Designing a minibinder for a PrtN family protein

The target is a pyocin activator PrtN family protein from an unclassified Endozoicomonas, and the sequence used here may be one domain of it. Its binding site is mostly helical, with a few loop residues, and mixes aromatic and aliphatic side chains with charged ones.

Target sequence: MDITFALLARYKSPFVALEEVCEDFFKVSPRKTKLLVASGEFPIPVTRTTSSQKAPYLIKVDDLAKYLDECYASSRDEWERVNRLR

Starting minibinder, 67 residues: SPFNYSPEEIERMRRELRREARVLADVNALRAARGLPPSARHGGLAVTPDAYLRLLLDFIDEAERAS

Predicted complex (target, then binder):
């Protein structure tokens, strides 16, 4: 199943605001997430449309889809390791 | 609308989602048996399993309504 299509259907845009992504997918505050972005530790590329301090951080849907798939694949790999040893 | 799916395609997507939900539930059960938190809490910025499954379910529901 192609998660990129699901994200495009949800957001109706190739880009999504960082705050909205945090609300929808993470149990981490937008403030903490912005700190991770500033330190270079946020795992998804972020951008701003302008250099304004108030410009929203944006995430490209393609990059979000890749990260979500990687998180799920890690969970599935853990499941397969345990069940293979059984 | 990009949601031109047959009833057979909708049902296939629902079967795939049920399989994925069982995998995630099994992982969380195994982690609980070991005294570990759910997998979504490991690593820095982890996605919750419920959010991933909800995204896919909402997509399938929207596609079914549009078909």
């Amino acid at each position: 199943m192609d998660i990129t299509f699901a994200l495009l259907a949800r957001y109706k845009s190739p880009f999504v605001a960082l705050e909205e992504v945090c609300e929808d997918f993470f149990k981490v505050s937008p403030r903490k997430t912005k700190l991770l972005v500033a330190s270079g530790e946020f795992p998804i590329p972020v951008t701003r449309t302008t250099s304004s301090q108030k410009a929203p951080y944006l995430i490209k849907v393609d990059d979000l889809a890749k990260y979500l798939d990687e998180c799920y694949a890690s969970s599935r790999d853990e499941w397969e390791r345990v069940n293979r040893l059984r | 609308s990009p949601f031109n799916y047959s009833p057979e395609e909708i049902e296939r997507m629902r079967r795939e989602l049920r399989r994925e939900a069982r995998v995630l539930a099994d992982v969380n059960a195994l982690r609980a048996a070991r005294g570990l938190p759910p997998s979504a809490r490991h690593g820095g910025l982890a996605v919750t399993p419920d959010a991933y499954l909800r995204l896919l379910l909402d997509f399938i529901d929207e596609a079914e309504r549009a078909s």

The binder meets the target mainly through two helices and the loop between them. Its first helix lies along the target from Y72 to V82, its loop reaches target residues around F26 and Y67, and its second helix covers the target's N-terminal region and F25. All structures and effects described here come from computation, not from experiment. Each variant is made from the best design so far, called the template, and is compared with it.

Would the E20→L variant be a stronger or a weaker candidate for binding the target? Much stronger, by prediction. Position 20, in the binder's first helix, rests against target Y72 both before and after the change. Leucine probably suits that aromatic ring because it offers a nonpolar surface, whereas glutamate brings a charge that is costly to shield from water. Elsewhere, binder R19 comes close to the similarly charged target R76, and binder L55 loses touch with target I3. This variant becomes the template.

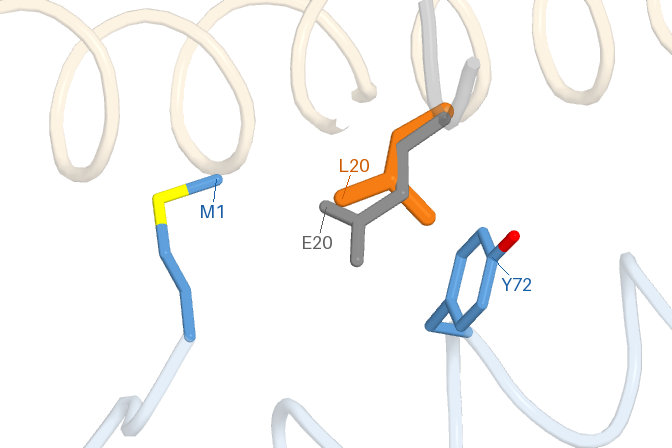
E20→L beside target M1 and Y72, with the old side chain in gray, the new one in orange and target residues in blue. These views use one predicted model apiece and draw its polar contacts as dashes; the description keeps to bonds found in a majority of the models.

Does D58→V raise, lower or preserve binding? It is predicted to lower it sharply. In the binder's second helix, D58 forms a salt bridge with target R10. Valine has no charge to pair with the arginine, which may be why the variant cannot be placed reliably on the target.

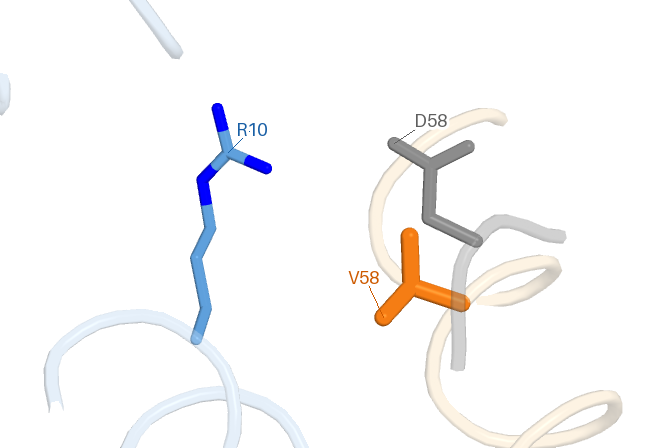
D58→V shown with target R10.

How does Y52→F change affinity for the target? Predicted affinity falls a long way. Either ring at this second-helix position lies against target I3, L68 and Y72, although binder L56 loses its contact with target I3. The change removes only a hydroxyl, so that group appears to matter, but the contacts reveal no partner for it and do not explain so large a loss.

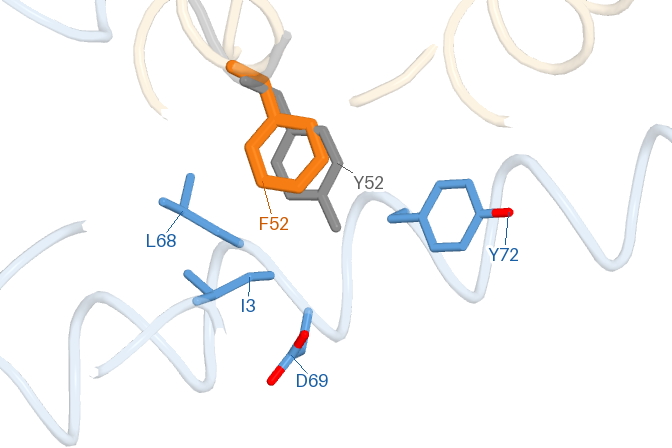
Y52→F among target I3, L68, D69 and Y72.

Is L45→Q likely to make a stronger or a weaker binder? A far weaker one, the modelling suggests. From the binder's loop, L45 nestles among target F26, V28, F42 and P43, a wholly nonpolar group. With glutamine, no dependable bound structure emerges. Its amide presumably gives up hydrogen bonds to water without finding replacements in this patch.

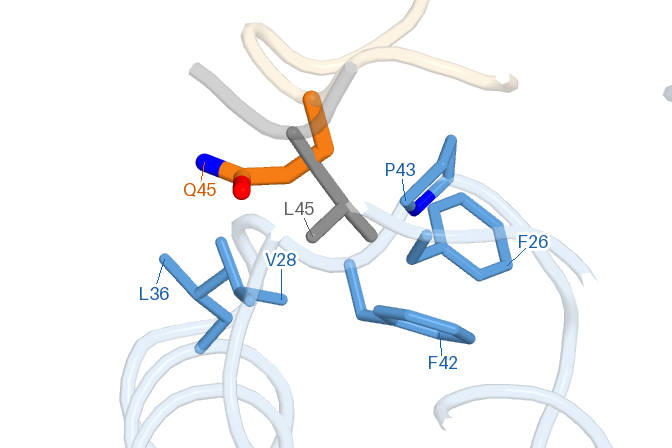
L45→Q with target F26, V28, L36, F42 and P43.

Does binding rise, fall or hold with Y52→V? It is expected to fall steeply. The binder's tyrosine spans target I3, L68 and Y72, linking two parts of the site, while the valine variant has no clear binding position. A short, branched side chain probably cannot reach across that space, and valine is also a modest helix former.

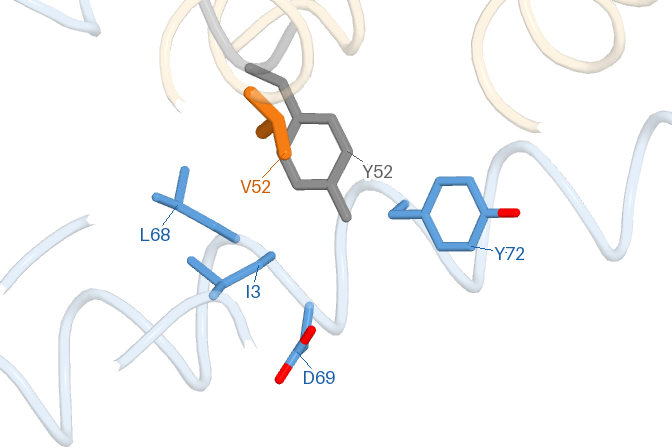
Y52→V with target I3, L68, D69 and Y72.

What does R22→V do to affinity? It lowers the computed affinity. Neither residue at this first-helix position keeps a lasting contact with the target, and binder L55 even regains target I3, so the contacts do not account for the result. One possibility is that arginine supports the binder's helix better than valine does.

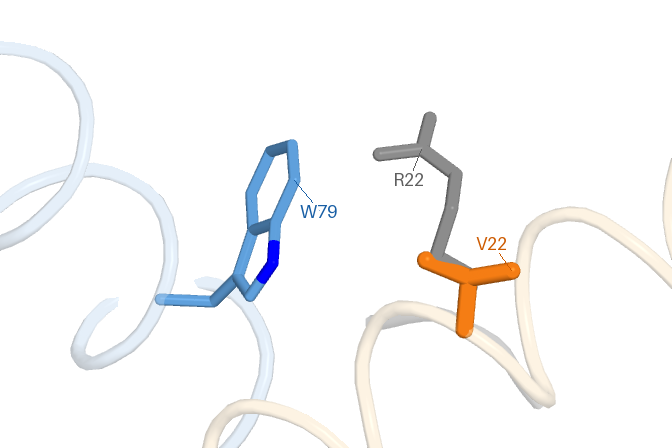
R22→V shown with target W79.

Would Y52→D give a stronger or a weaker candidate? Much weaker, according to the prediction, and the way it sits on the target becomes uncertain. Aspartate puts a short, charged group where the binder's ring meets target I3, L68 and Y72. Since phenylalanine and valine also fare badly, the position seems to need both the ring and the hydroxyl of tyrosine.

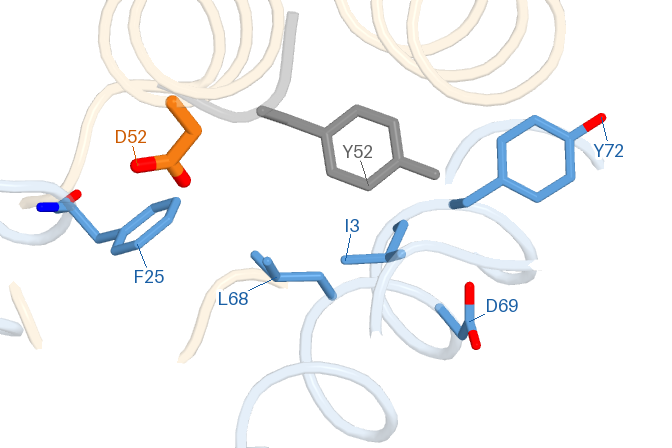
Y52→D with target I3, F25, L68, D69 and Y72.

Does L56→R raise, lower or preserve binding? It lowers predicted binding. Arginine in the second helix still touches target M1 and I3, as leucine does, while target M1 trades its contact with binder I60 for one with binder F59. The arginine's hydrocarbon stem may partly stand in for leucine, but its charged tip is probably a poor match for these nonpolar neighbors.

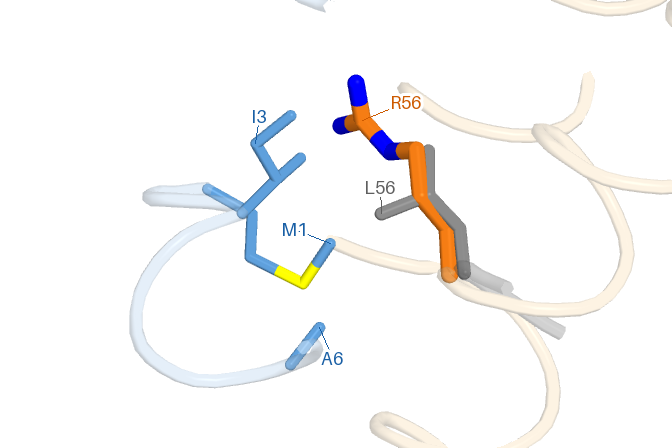
L56→R beside target M1, I3 and A6.

How does L20→W change affinity? The modelled affinity drops greatly. Tryptophan keeps leucine's contact with target Y72, so no lost partner explains the drop. With leucine ahead of both glutamate and tryptophan, a reasonable inference is that this binder position wants a nonpolar side chain of moderate size.

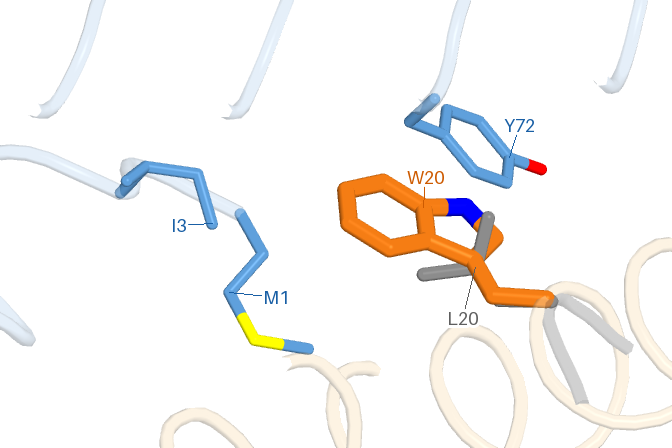
L20→W with target M1, I3 and Y72.

Would the R41→P variant bind more strongly or more weakly? More strongly, it seems from the prediction. R41, in the binder's loop, has no stable partner on the target, whereas proline settles against target Y67 and C71. Its compact ring adds nonpolar contact and may also steady the loop. Meanwhile, binder R19 is no longer close to target R76, possibly easing repulsion, and binder V47 lets go of target Y67. The template now carries E20→L + R41→P.

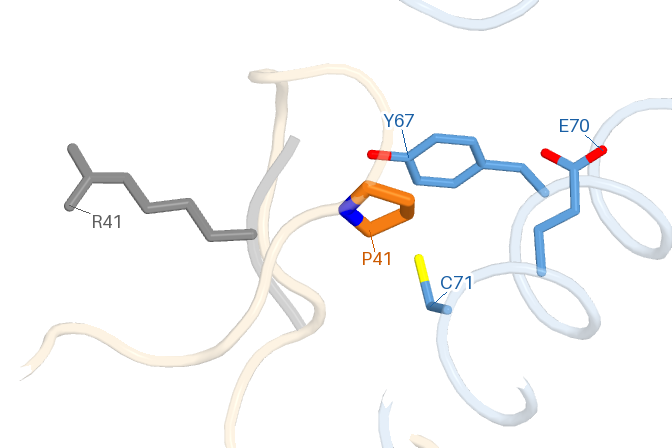
R41→P near target Y67, E70 and C71, with the old binder superimposed on the new pose.

Does V27→N strengthen, weaken or preserve binding? Predicted binding is roughly preserved. Valine in the first helix touches target E78 and W79, while asparagine touches target S75 and E78. Binder P41 also picks up target E70, and binder V47 target F25. These partly polar surroundings appear to accept either small side chain, and the template keeps valine.

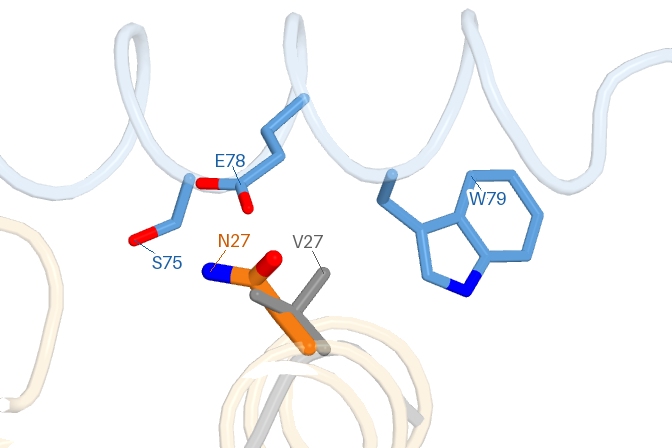
V27→N beside target S75, E78 and W79.

What happens to affinity with V47→I? It is computed to stay about the same. This binder loop residue keeps target C71 and exchanges target L68 for F26. Binder S39 gains a hydrogen bond to target S74, and binder P41 reaches target E70. There seems to be room for a slightly larger nonpolar group but no net benefit, so valine stays.

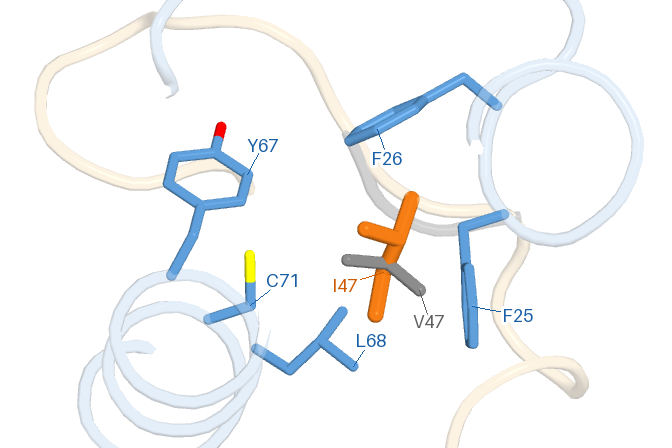
V47→I among target F25, F26, Y67, L68 and C71.

Is the F59→I variant a stronger or a weaker candidate? Far weaker in the modelling, which finds no convincing arrangement for the complex. F59, in the binder's second helix, lies over target F5, A6 and A9. Isoleucine is also hydrophobic, but it probably cannot cover two small alanines and meet an aromatic neighbor as a broad, flat ring can.

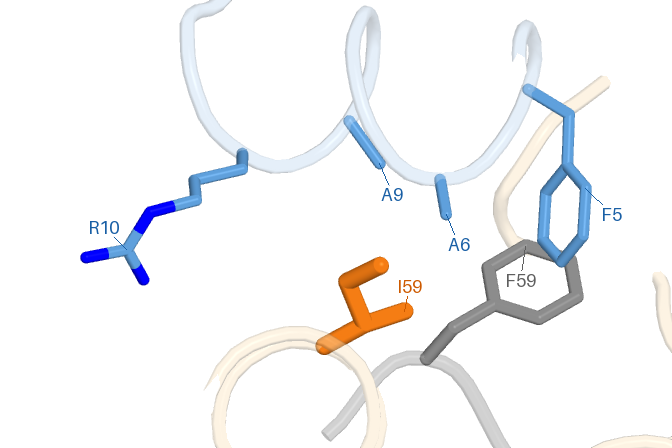
F59→I with target F5, A6, A9 and R10.

Does L17→A raise, lower or preserve binding? It is predicted to raise it greatly. L17, in the first helix, only grazes target M1, and alanine has no persistent target contact. Elsewhere, binder V27, P41 and L45 gain contacts with target S75, E70 and Y67, respectively. Binder E16 loses its hydrogen bond to the backbone of target M1, and binder D26 loses both its hydrogen bond and its packing with target W79. The benefit therefore looks indirect, perhaps because a smaller side chain lets the binder seat itself differently. The template becomes E20→L + R41→P + L17→A.

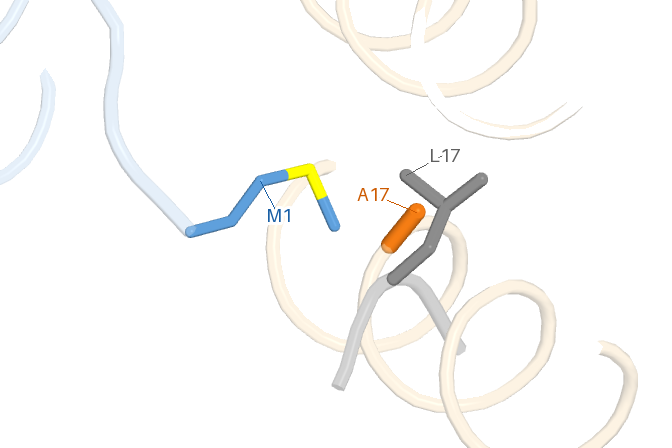
L17→A shown with target M1.

How does L30→F change affinity? It leaves the predicted affinity about where it is. Both side chains reach from the binder's first helix to target V82, and the ring finds no additional partner. Either nonpolar group seems adequate, and leucine is retained.

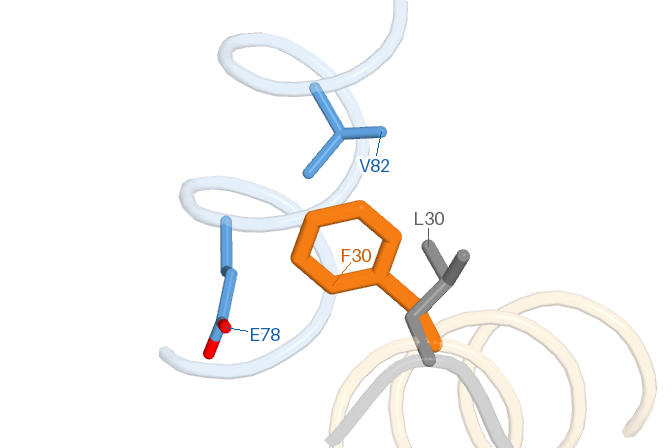
L30→F beside target E78 and V82.

Would V47→E make binding stronger or weaker? Much weaker, as modelled. In the current template, this loop valine sits among target F25, F26, L68 and C71. Glutamate leaves them all and touches only target K27, probably because its charge is unwelcome in the nonpolar cluster. Binder V23 also loses target Y72, and binder V27 loses target S75 and E78. Renewed contacts from binder F3 to target A9 and from binder D26 to target W79 evidently do not compensate.

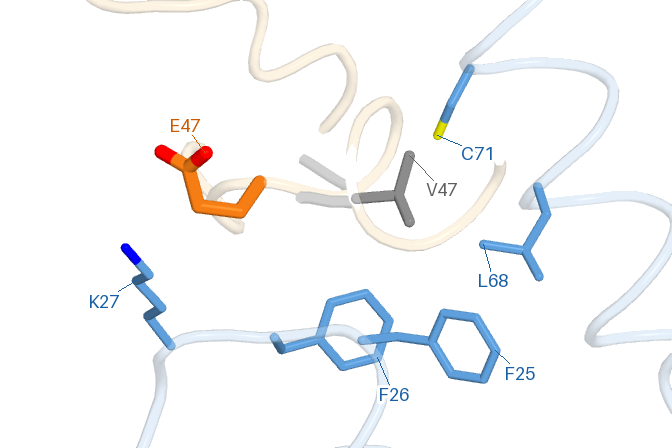
V47→E with target F25, F26, K27, L68 and C71.

Does binding rise, fall or hold with L56→F? The prediction is a large fall. Binder L56 now touches only target M1, and phenylalanine adds target I3. Binder D26 regains target W79 and binder Y52 regains target L68, but binder V27, L45 and V47 lose target E78, Y67 and F25, respectively. The bulkier ring may gain local contact at the cost of shifting the rest of the binder, and the template keeps leucine.

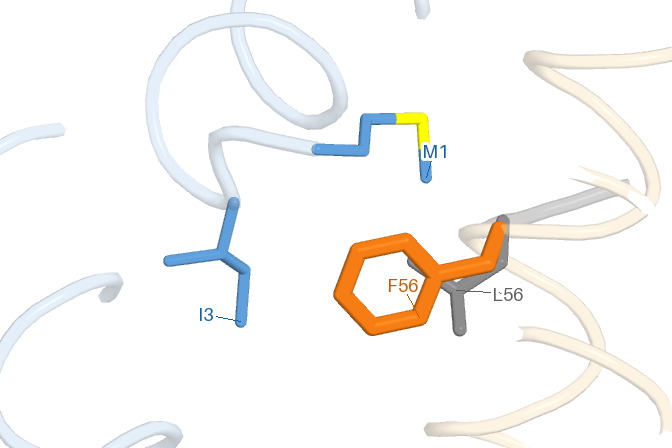
L56→F beside target M1 and I3.

The best design overall carries L17→A + E20→L + R41→P and is predicted to bind far better than the starting design.

Its sequence: SPFNYSPEEIERMRREARRLARVLADVNALRAARGLPPSAPHGGLAVTPDAYLRLLLDFIDEAERAS

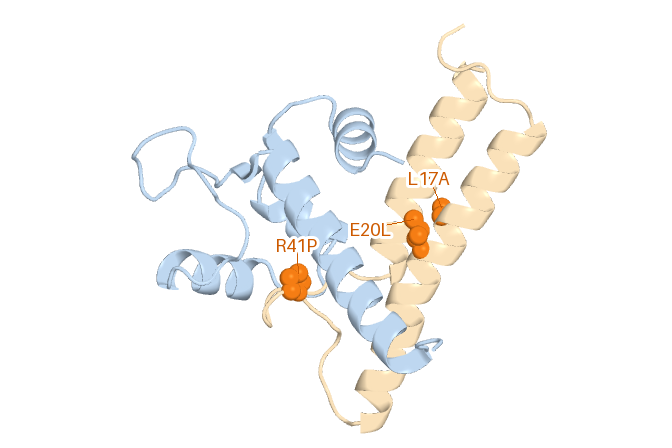
The final complex, with the target in pale blue, the binder in pale orange and the side chains of L17→A + E20→L + R41→P as orange spheres.

For this target, the predictions favor nonpolar side chains closely matched to their surroundings. In the binder's loop, that means leucine at 45 for the patch around target F26, F42 and P43, valine or isoleucine at 47 near target F26 and C71, and proline at 41 against target Y67 and C71. In the second helix, they favor tyrosine at 52 between target I3 and Y72, leucine at 56 by target M1, and phenylalanine at 59 over target F5, A6 and A9, along with a charged aspartate at 58 to pair with target R10. Binder L55 and the backbone hydrogen bond from binder T48 to target F25 also belong to the interface, though no variant tests them.

In the first helix, the predictions favor leucine at 20 against target Y72 and a small alanine at 17, while 27 tolerates asparagine and 30 tolerates phenylalanine. They argue against polar or charged groups in the nonpolar patches, bulky rings at 20 or 56, valine at 22, and giving up the hydroxyl at 52, the charge at 58 or the ring at 59.